# Mutating a nanobody against an MPN domain protein

The target is an MPN domain-containing protein from Nitrososphaerota.

Target sequence: MIRIPRKVVDELSNDVSRRYPEEACGLLIGRLDSGIRMVRYHVSTKNSHVGERNRRYLIDPLEYMRIEDEAARNGEMVVGVYHSHPDAPAIPSNFDHLNAVPFLSYVILSVSRGRVVEISAWFLNEVAWKLERDLLEVVE

Starting nanobody, numbered sequentially along the chain: QVQLQESGGGLVQAGGSLRLSCVASGRFFRHRAIVWFRQAPGKERKFVAAIWDDLTTAAESVKGRFTISRDNAKNTVHLQMNSLKPEDTAVYYCHSYFVPGGDDYWGKGTQVTVSS

In silico complex, binder last:
């Protein structure tokens, strides 16, 4: 399960809408408490993918490293990644499945004509090696 | 560029132990997830165990028998395999993901054979 504050959900929605029609991406920072990912804030990241950015994303390794190290200095961690699906459902693509790693929540925001229409969370099933739908809880 | 080299495979009797190593060259080792997979002849590649930072997970079939650990100073991940069974016979591969959404790399594999 991943828990995201309403304010952070609104910030994610604004971020991915502004970057439409490209796939937007970024990191979710917080803590892991008893198997629950408690998001505190997000960090928007540049989509560094070479090629069709409306279909794929890549986070620059140096940018990721700096964000992860800063979170660790504050006693926090990367608990997830978010990215947008421009004009496509909030369901993992083959690319998303192939690039999934254990330990992270994957939050997908579907953007239709510049507006977020769906948000979903996914977590890797290590037996099937596929992303499976996870519980997303928006907290006030 | 990351290169991965597995070692420590071999022939062992059932009930025995082996320790696999995956040595990674390249930058950002401590930021990478390292995943062990195995593939028996004619079978699909299957997840065995993974480590990222200080988090670990293992397949149910190997929990309690296999332990994954990391030595960041040597850019090495170890898979300690105890109480080996004939069904553990496979080629074992390490796989490196740059987390998240980054490049991934595979090792060439190391053979583990467990005789009854």
């Amino acid at each position: 399960m991943i828990r995201i504050p309403r304010k952070v959900v609104d910030e994610l929605s604004n971020d991915v809408s502004r970057r439409y029609p490209e796939e937007a991406c970024g990191l979710l920072i917080g803590r892991l408490d008893s198997g629950i990912r408690m998001v505190r804030y997000h960090v928007s990241t540049k989509n560094s993918h070479v090629g069709e950015r409306n279909r794929r994303y890549l986070i620059d390794p140096l940018e990721y490293m700096r964000i992860e190290d800063e979170a660790a200095r504050n006693g926090e961690m990367v608990v997830g990644v978010y990215h947008s699906h421009p004009d496509a459902p909030a369901i993992p693509s083959n690319f998303d499945h192939l690039n999934a790693v254990p330990f992270l929540s994957y939050v997908i925001l579907s953007v239709s004509r510049g507006r977020v229409v769906e948000i979903s969370a996914w977590f890797l099933n290590e037996v099937a090696w596929k992303l499976e739908r996870d519980l997303l809880e928006v907290v006030e | 560029q990351v290169q991965l080299q597995e070692s420590g495979g071999g022939l062992v009797q059932a009930g025995g132990s082996l320790r696999l190593s995956c040595v990674a060259s390249g930058r950002f080792f401590r930021h990478r997830a390292i995943v062990w997979f195995r593939q028996a002849p004619g079978k699909e590649r299957k997840f065995v165990a993974a480590i990222w930072d200080d988090l670990t997970t293992a397949a149910e079939s190997v929990k309690g028998r296999f332990t994954i650990s990391r030595d960041n100073a040597k850019n090495t991940v170890h898979l300690q395999m105890n109480s080996l069974k004939p069904e553990d016979t496979a080629v074992y591969y390490c796989h490196s993901y740059f987390v998240p959404g980054g490049d991934d790399y595979w090792g060439k594999g190391t053979q583990v054979t467990v005789s009854s």

All structures and outcomes here come from computational prediction rather than measurement, and real binding may differ.

## 1. What does Pro100Ala do in CDR3?

The nanobody's Pro100 rests against target Leu27, Ile59, Tyr64 and Val81. The mutant scores above the starting design and becomes the parent, the design to beat. Ala100 still touches Ile59 and Tyr64 and adds a backbone-to-backbone hydrogen bond with Ile59, probably because alanine has the amide hydrogen that proline lacks.

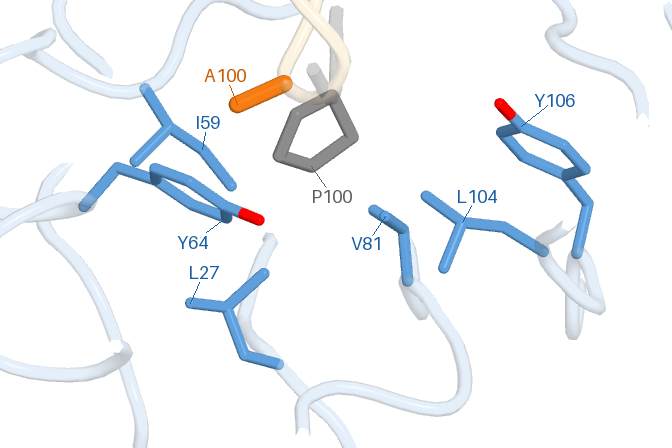
Pro100Ala near target Ile59 and Tyr64, with the old side chain gray, the new one orange and target residues blue. Here and below, any dashes link polar atoms that lie close in one sampled model; the description keeps to bonds found in a majority of the models.

## 2. How does Trp52Tyr/Val99Pro fare?

In CDR2, Trp52 contacts target Met77, Val78, Phe103 and Leu104; in CDR3, Val99 meets target Tyr64, Val101 and Leu104. The pair comes out ahead in the prediction, and both mutations are kept. Tyr52 gives up Met77 and Val78 but hydrogen-bonds to target Tyr64 and Glu68, while Pro99 retains valine's partners. The new bonds or a stiffer loop could be responsible.

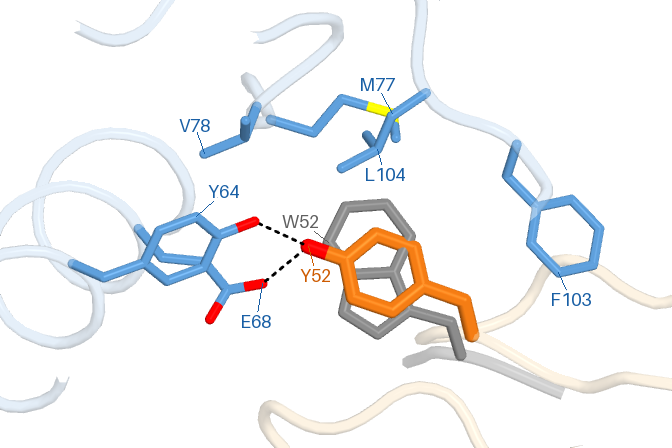
Trp52Tyr beside target Tyr64, Glu68 and Phe103.

## 3. What follows from Thr56Gly/Tyr97Arg?

Thr56 in CDR2 only grazes target Phe103, while Tyr97 in CDR3 lies against target Val101 and Trp129, hydrogen-bonding to the latter. This variant scores below the parent. Gly56 remains peripheral, and Arg97 trades the Trp129 bond for bonds to the target backbone at Leu98 and Ala100. The nanobody's Asp53 also ends up near the like-charged target Glu68. That repulsion or the missing aromatic ring may contribute, though neither mutation is tested alone.

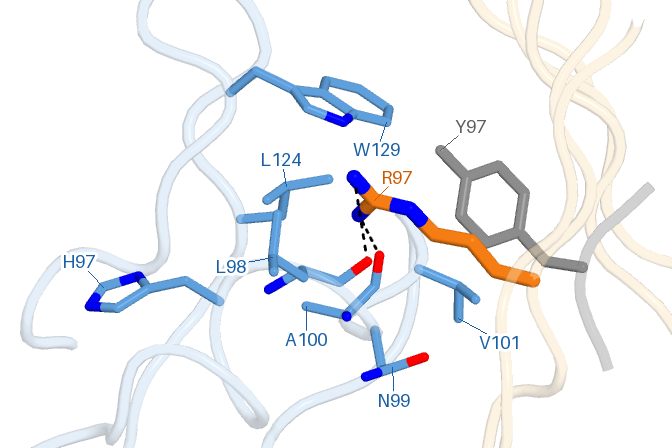
Tyr97Arg among target Leu98, Ala100, Val101 and Trp129.

## 4. What happens with Leu55Gly/Pro99Ser?

Leu55 in CDR2 leans on target Leu32 and Phe103, and Pro99 on target Tyr64, Val101 and Leu104. Together the mutations are predicted to destabilize the complex severely. No reliable binding arrangement emerges, so new contacts cannot be described. Removing hydrophobic surface while loosening both loops is a plausible cause.

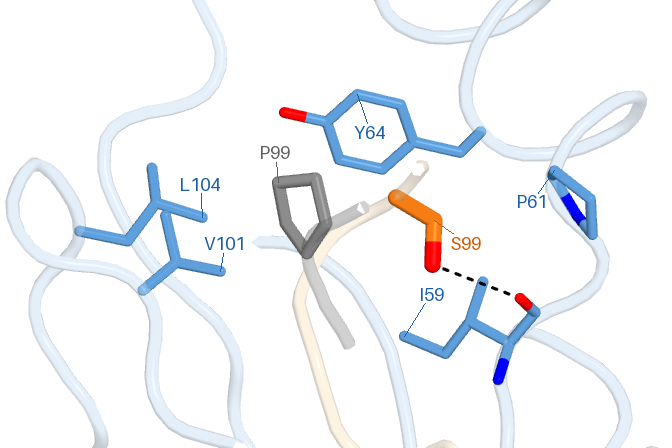
Pro99Ser with target Tyr64, Val101 and Leu104.

## 5. Does Arg27Tyr make a difference?

Arg27 in CDR1 just brushes target Leu62. The mutant scores about level with the parent and is not kept. Tyr27 finds no consistent partner, suggesting that this position lies outside the working interface.

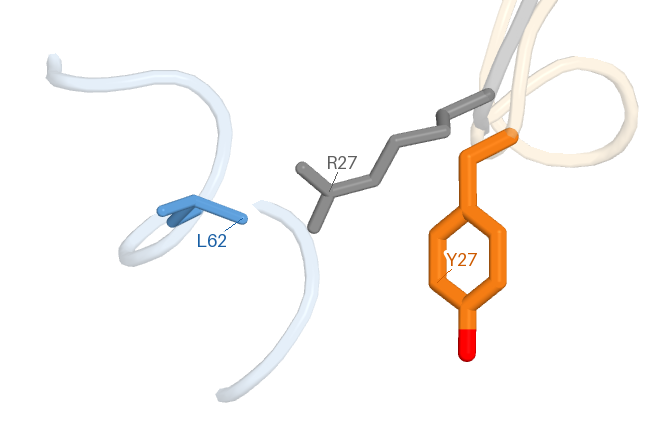
Arg27Tyr near target Leu62.

## 6. What is the effect of Phe28Met?

Phe28 in CDR1 lies on Leu62 and Met65 of a target helix. The prediction is essentially unchanged, so phenylalanine stays. Met28 touches target Pro61 and Met65, and its flexible hydrophobic chain seems an adequate substitute for the ring.

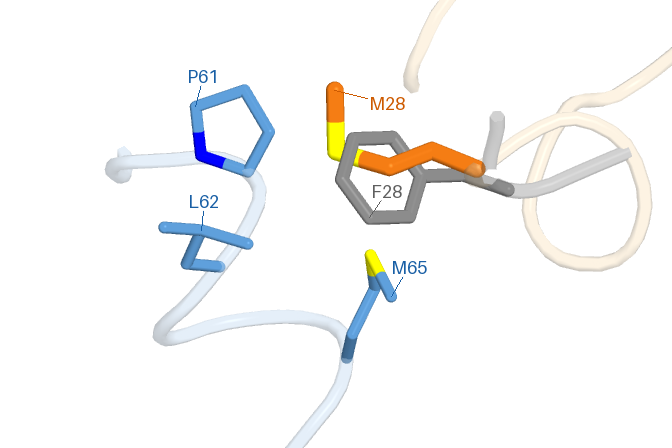
Phe28Met against target Pro61, Leu62 and Met65.

## 7. Where does Phe28Ile/Val35Ile lead?

Phe28 covers target Leu62 and Met65, and Val35, also in CDR1, contacts target Pro102 and Trp129. The double mutant comes out behind in the prediction. Ile28 reaches only Met65, Ile35 keeps valine's partners, and the nanobody's Ala100 loses target Tyr64. Branching near the backbone at 28 or added bulk at 35 might disturb the fit.

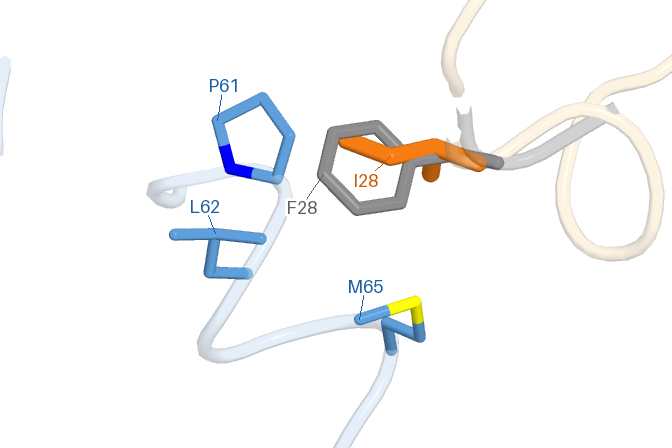
Phe28Ile beside target Leu62 and Met65.

## 8. How does Thr56Ile compare?

The nanobody's Thr56 makes only glancing contact with target Phe103. Isoleucine scores much the same, and the parent stands. Ile56 is equally marginal, so its extra hydrophobic surface probably goes unused.

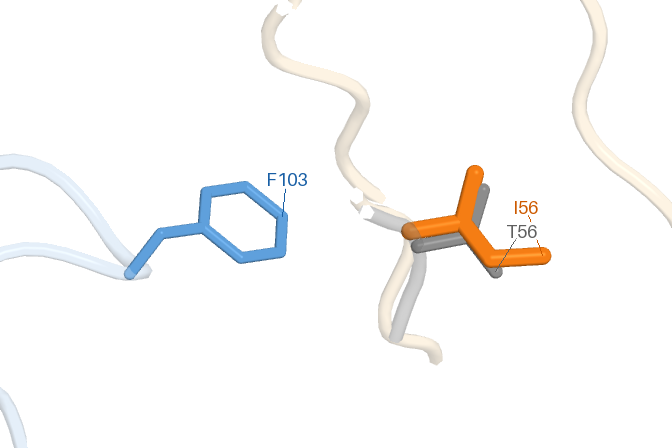
Thr56Ile near target Phe103.

## 9. What about Phe28Leu?

Leucine replaces the nanobody ring that sits on target Leu62 and Met65. It neither gains nor loses appreciably in the prediction, and Phe28 is retained. Leu28 touches only Met65, which suggests that the Leu62 contact is dispensable.

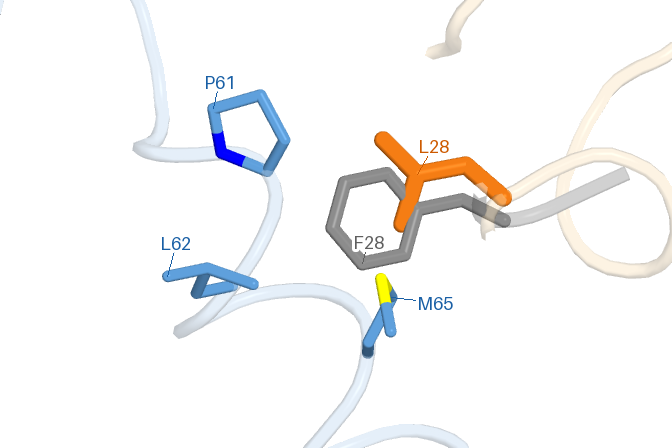
Phe28Leu alongside target Leu62 and Met65.

## 10. What does Gly101Ser change?

Gly101 in CDR3 skims target Tyr57, Leu58, Phe95 and Asn99. Serine is predicted to stabilize the complex and joins the parent. Ser101 settles against target Pro61, although the nanobody's Ala100 loses target Tyr64. A small side chain may add packing here while restraining a backbone that glycine leaves flexible.

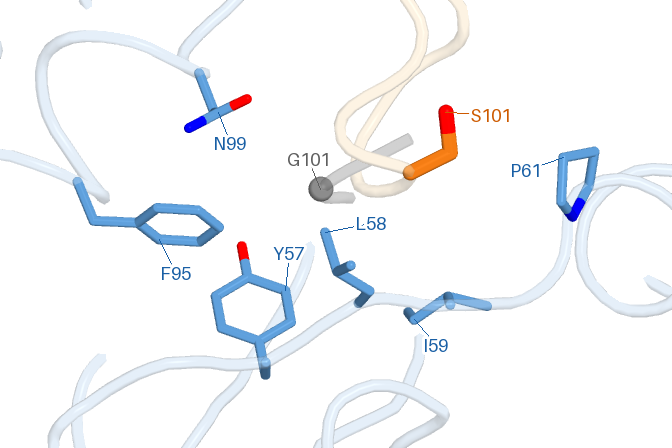
Gly101Ser near target Leu58, Ile59 and Pro61.

## 11. How does Phe28Thr/Ile51Arg turn out?

Phe28 contacts target Leu62 and Met65, whereas Ile51 in CDR2 scarcely reaches target Phe103. This combination scores far below the parent. Thr28 has no stable contact, Arg51 stays marginal, and the nanobody's Thr57 loses a hydrogen bond to target Glu126. Lost hydrophobic cover could be to blame, as could a charge at position 51, which usually faces a nanobody's core.

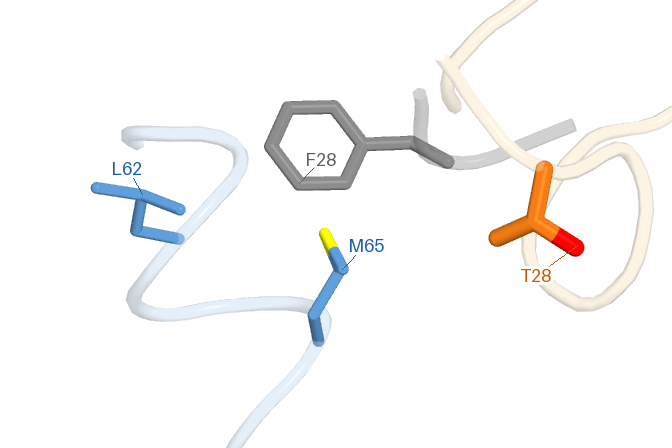
Phe28Thr with target Leu62 and Met65.

## 12. What comes of Phe98Tyr?

Phe98 in CDR3 nestles against target Pro61 and Tyr64. With a hydroxyl added, the design comes out behind in the prediction. Tyr98 has the same partners, so the contacts do not explain the drop. Perhaps the hydroxyl sheds water without gaining a hydrogen bond in return.

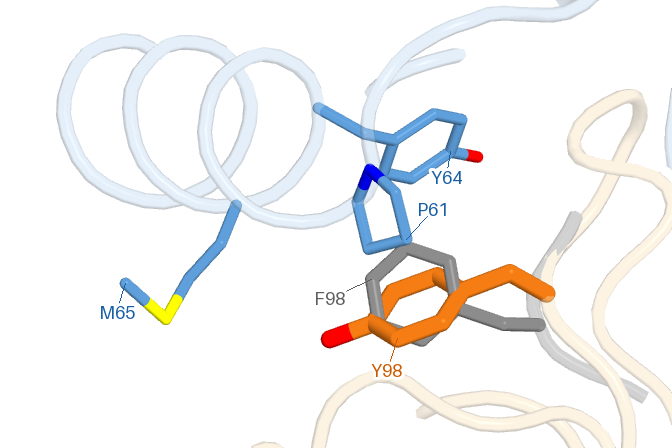
Phe98Tyr against target Pro61 and Tyr64.

## 13. What does Tyr52Ile do in CDR2?

Tyr52 hydrogen-bonds to target Tyr64 and Glu68 and touches target Phe103. The mutation is predicted to destabilize the complex greatly. Ile52 keeps Phe103 but cannot form the bonds; the nanobody's Val35 also loses target Pro102, and its Ala50 loses Phe103. Tyrosine's reach and hydroxyl appear to link the target's helix with its Phe103 loop.

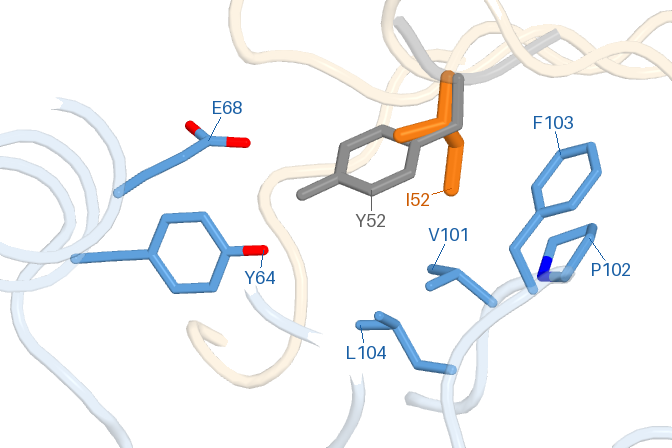
Tyr52Ile among target Tyr64, Glu68 and Phe103.

## 14. How does Ala33Val affect the complex?

Ala33 in CDR1 is only just in reach of target Val101. Valine scores above the parent and is carried forward. Val33 presses on target Val101 and Phe103, while the nanobody's Pro99 lets go of Val101. The added methyl groups probably fill a gap beside this hydrophobic loop.

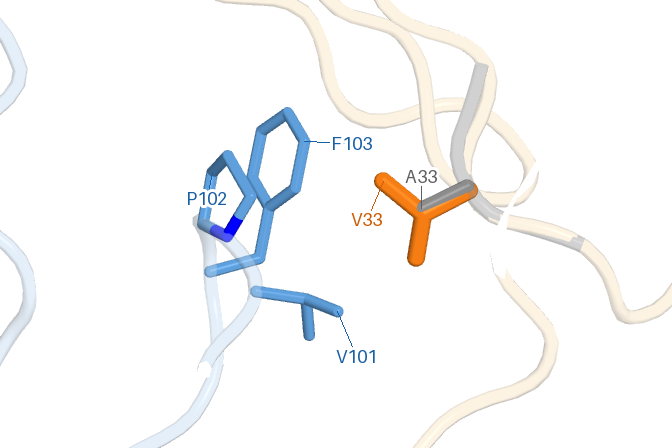
Ala33Val beside target Val101 and Phe103.

## 15. What is the result of Ser101Leu?

The nanobody's Ser101 abuts target Pro61. Leucine scores below the parent, so serine stays. Leu101 touches the same proline and gains no other partner. The contacts give no clear reason, but a bulky hydrophobic group may suit this spot less than a small polar one.

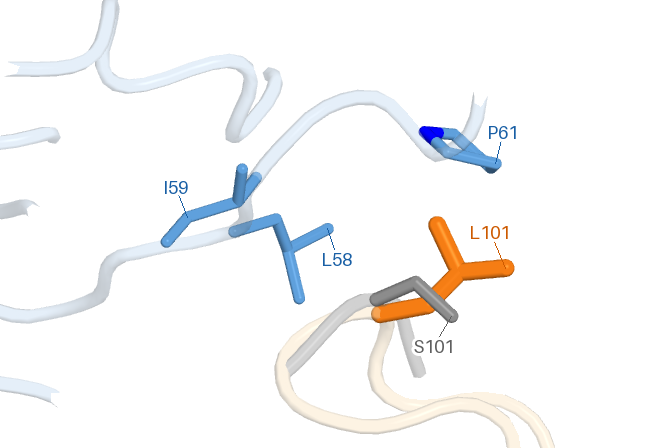
Ser101Leu near target Leu58, Ile59 and Pro61.

## 16. How does CDR3 respond to Phe98Pro?

The ring of the nanobody's Phe98 lies against target Pro61 and Tyr64. The mutant falls far behind in the prediction. Pro98 loses both partners and merely grazes target Val101, and the nanobody's Ser101 parts from Pro61. Proline likely removes important packing and also distorts the loop.

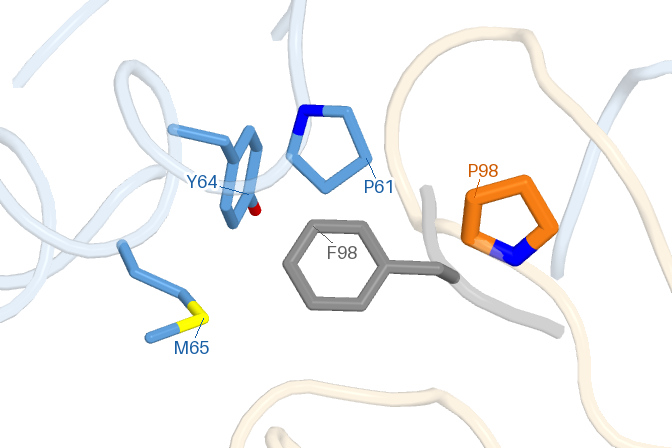
Phe98Pro with target Pro61, Tyr64 and Met65.

## 17. What happens with Tyr52Leu/Thr57His?

In CDR2, Tyr52 bonds to target Tyr64 and Glu68, Thr57 bonds to target Glu126, and both touch target Phe103. The pair scores below the parent and is dropped. His57 preserves threonine's contacts, whereas Leu52 keeps only Phe103. The lost tyrosine hydrogen bonds are a likely cause, as with isoleucine, though histidine's share is unknown.

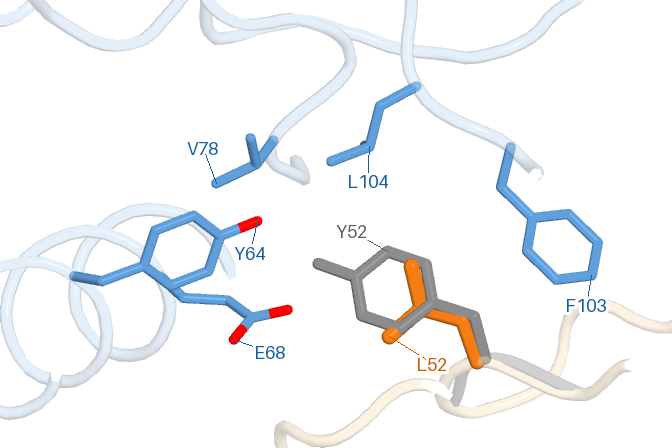
Tyr52Leu among target Tyr64, Glu68 and Phe103.

## Which design comes out on top?

The parent from trial 14, carrying Ala33Val/Trp52Tyr/Val99Pro/Pro100Ala/Gly101Ser, scores far above the starting nanobody, and its interface is modelled with confidence.

Final sequence: QVQLQESGGGLVQAGGSLRLSCVASGRFFRHRVIVWFRQAPGKERKFVAAIYDDLTTAAESVKGRFTISRDNAKNTVHLQMNSLKPEDTAVYYCHSYFPASGDDYWGKGTQVTVSS

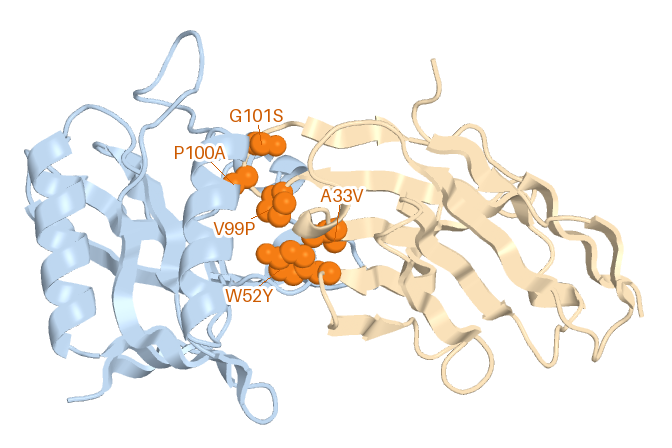
The final complex, with the target pale blue, the nanobody pale orange and the mutated side chains as orange spheres.

## What does this target want from a binder?

The predictions favor hydrophobic cover for the target's Val101–Leu104 loop, supplied by the nanobody's Val33, Val35, Ala50, Leu55, Tyr97 and Pro99. Framework residues Phe37 and Phe47 meet target Trp129, and the nanobody's Thr57 bonds to target Glu126.

Along the target's Pro61–Asp69 helix, they favor tyrosine at nanobody position 52 for its hydrogen bonds, phenylalanine at 98 and a small serine at 101. Alanine at 100 lets the backbone pair with target Ile59. Position 28 accepts phenylalanine, methionine or leucine. The nanobody's Arg30 forms a salt bridge with target Asp69 and its His31 bonds to target Glu68, though neither was varied.

The predictions argue against aliphatic residues at nanobody position 52, tyrosine or proline at 98, proline at 100 and leucine at 101. Paired mutations that strip hydrophobic or aromatic side chains from 28, 55, 97 or 99 also fare poorly, while hydrophobic swaps at the peripheral positions 27 and 56 bring no predicted gain.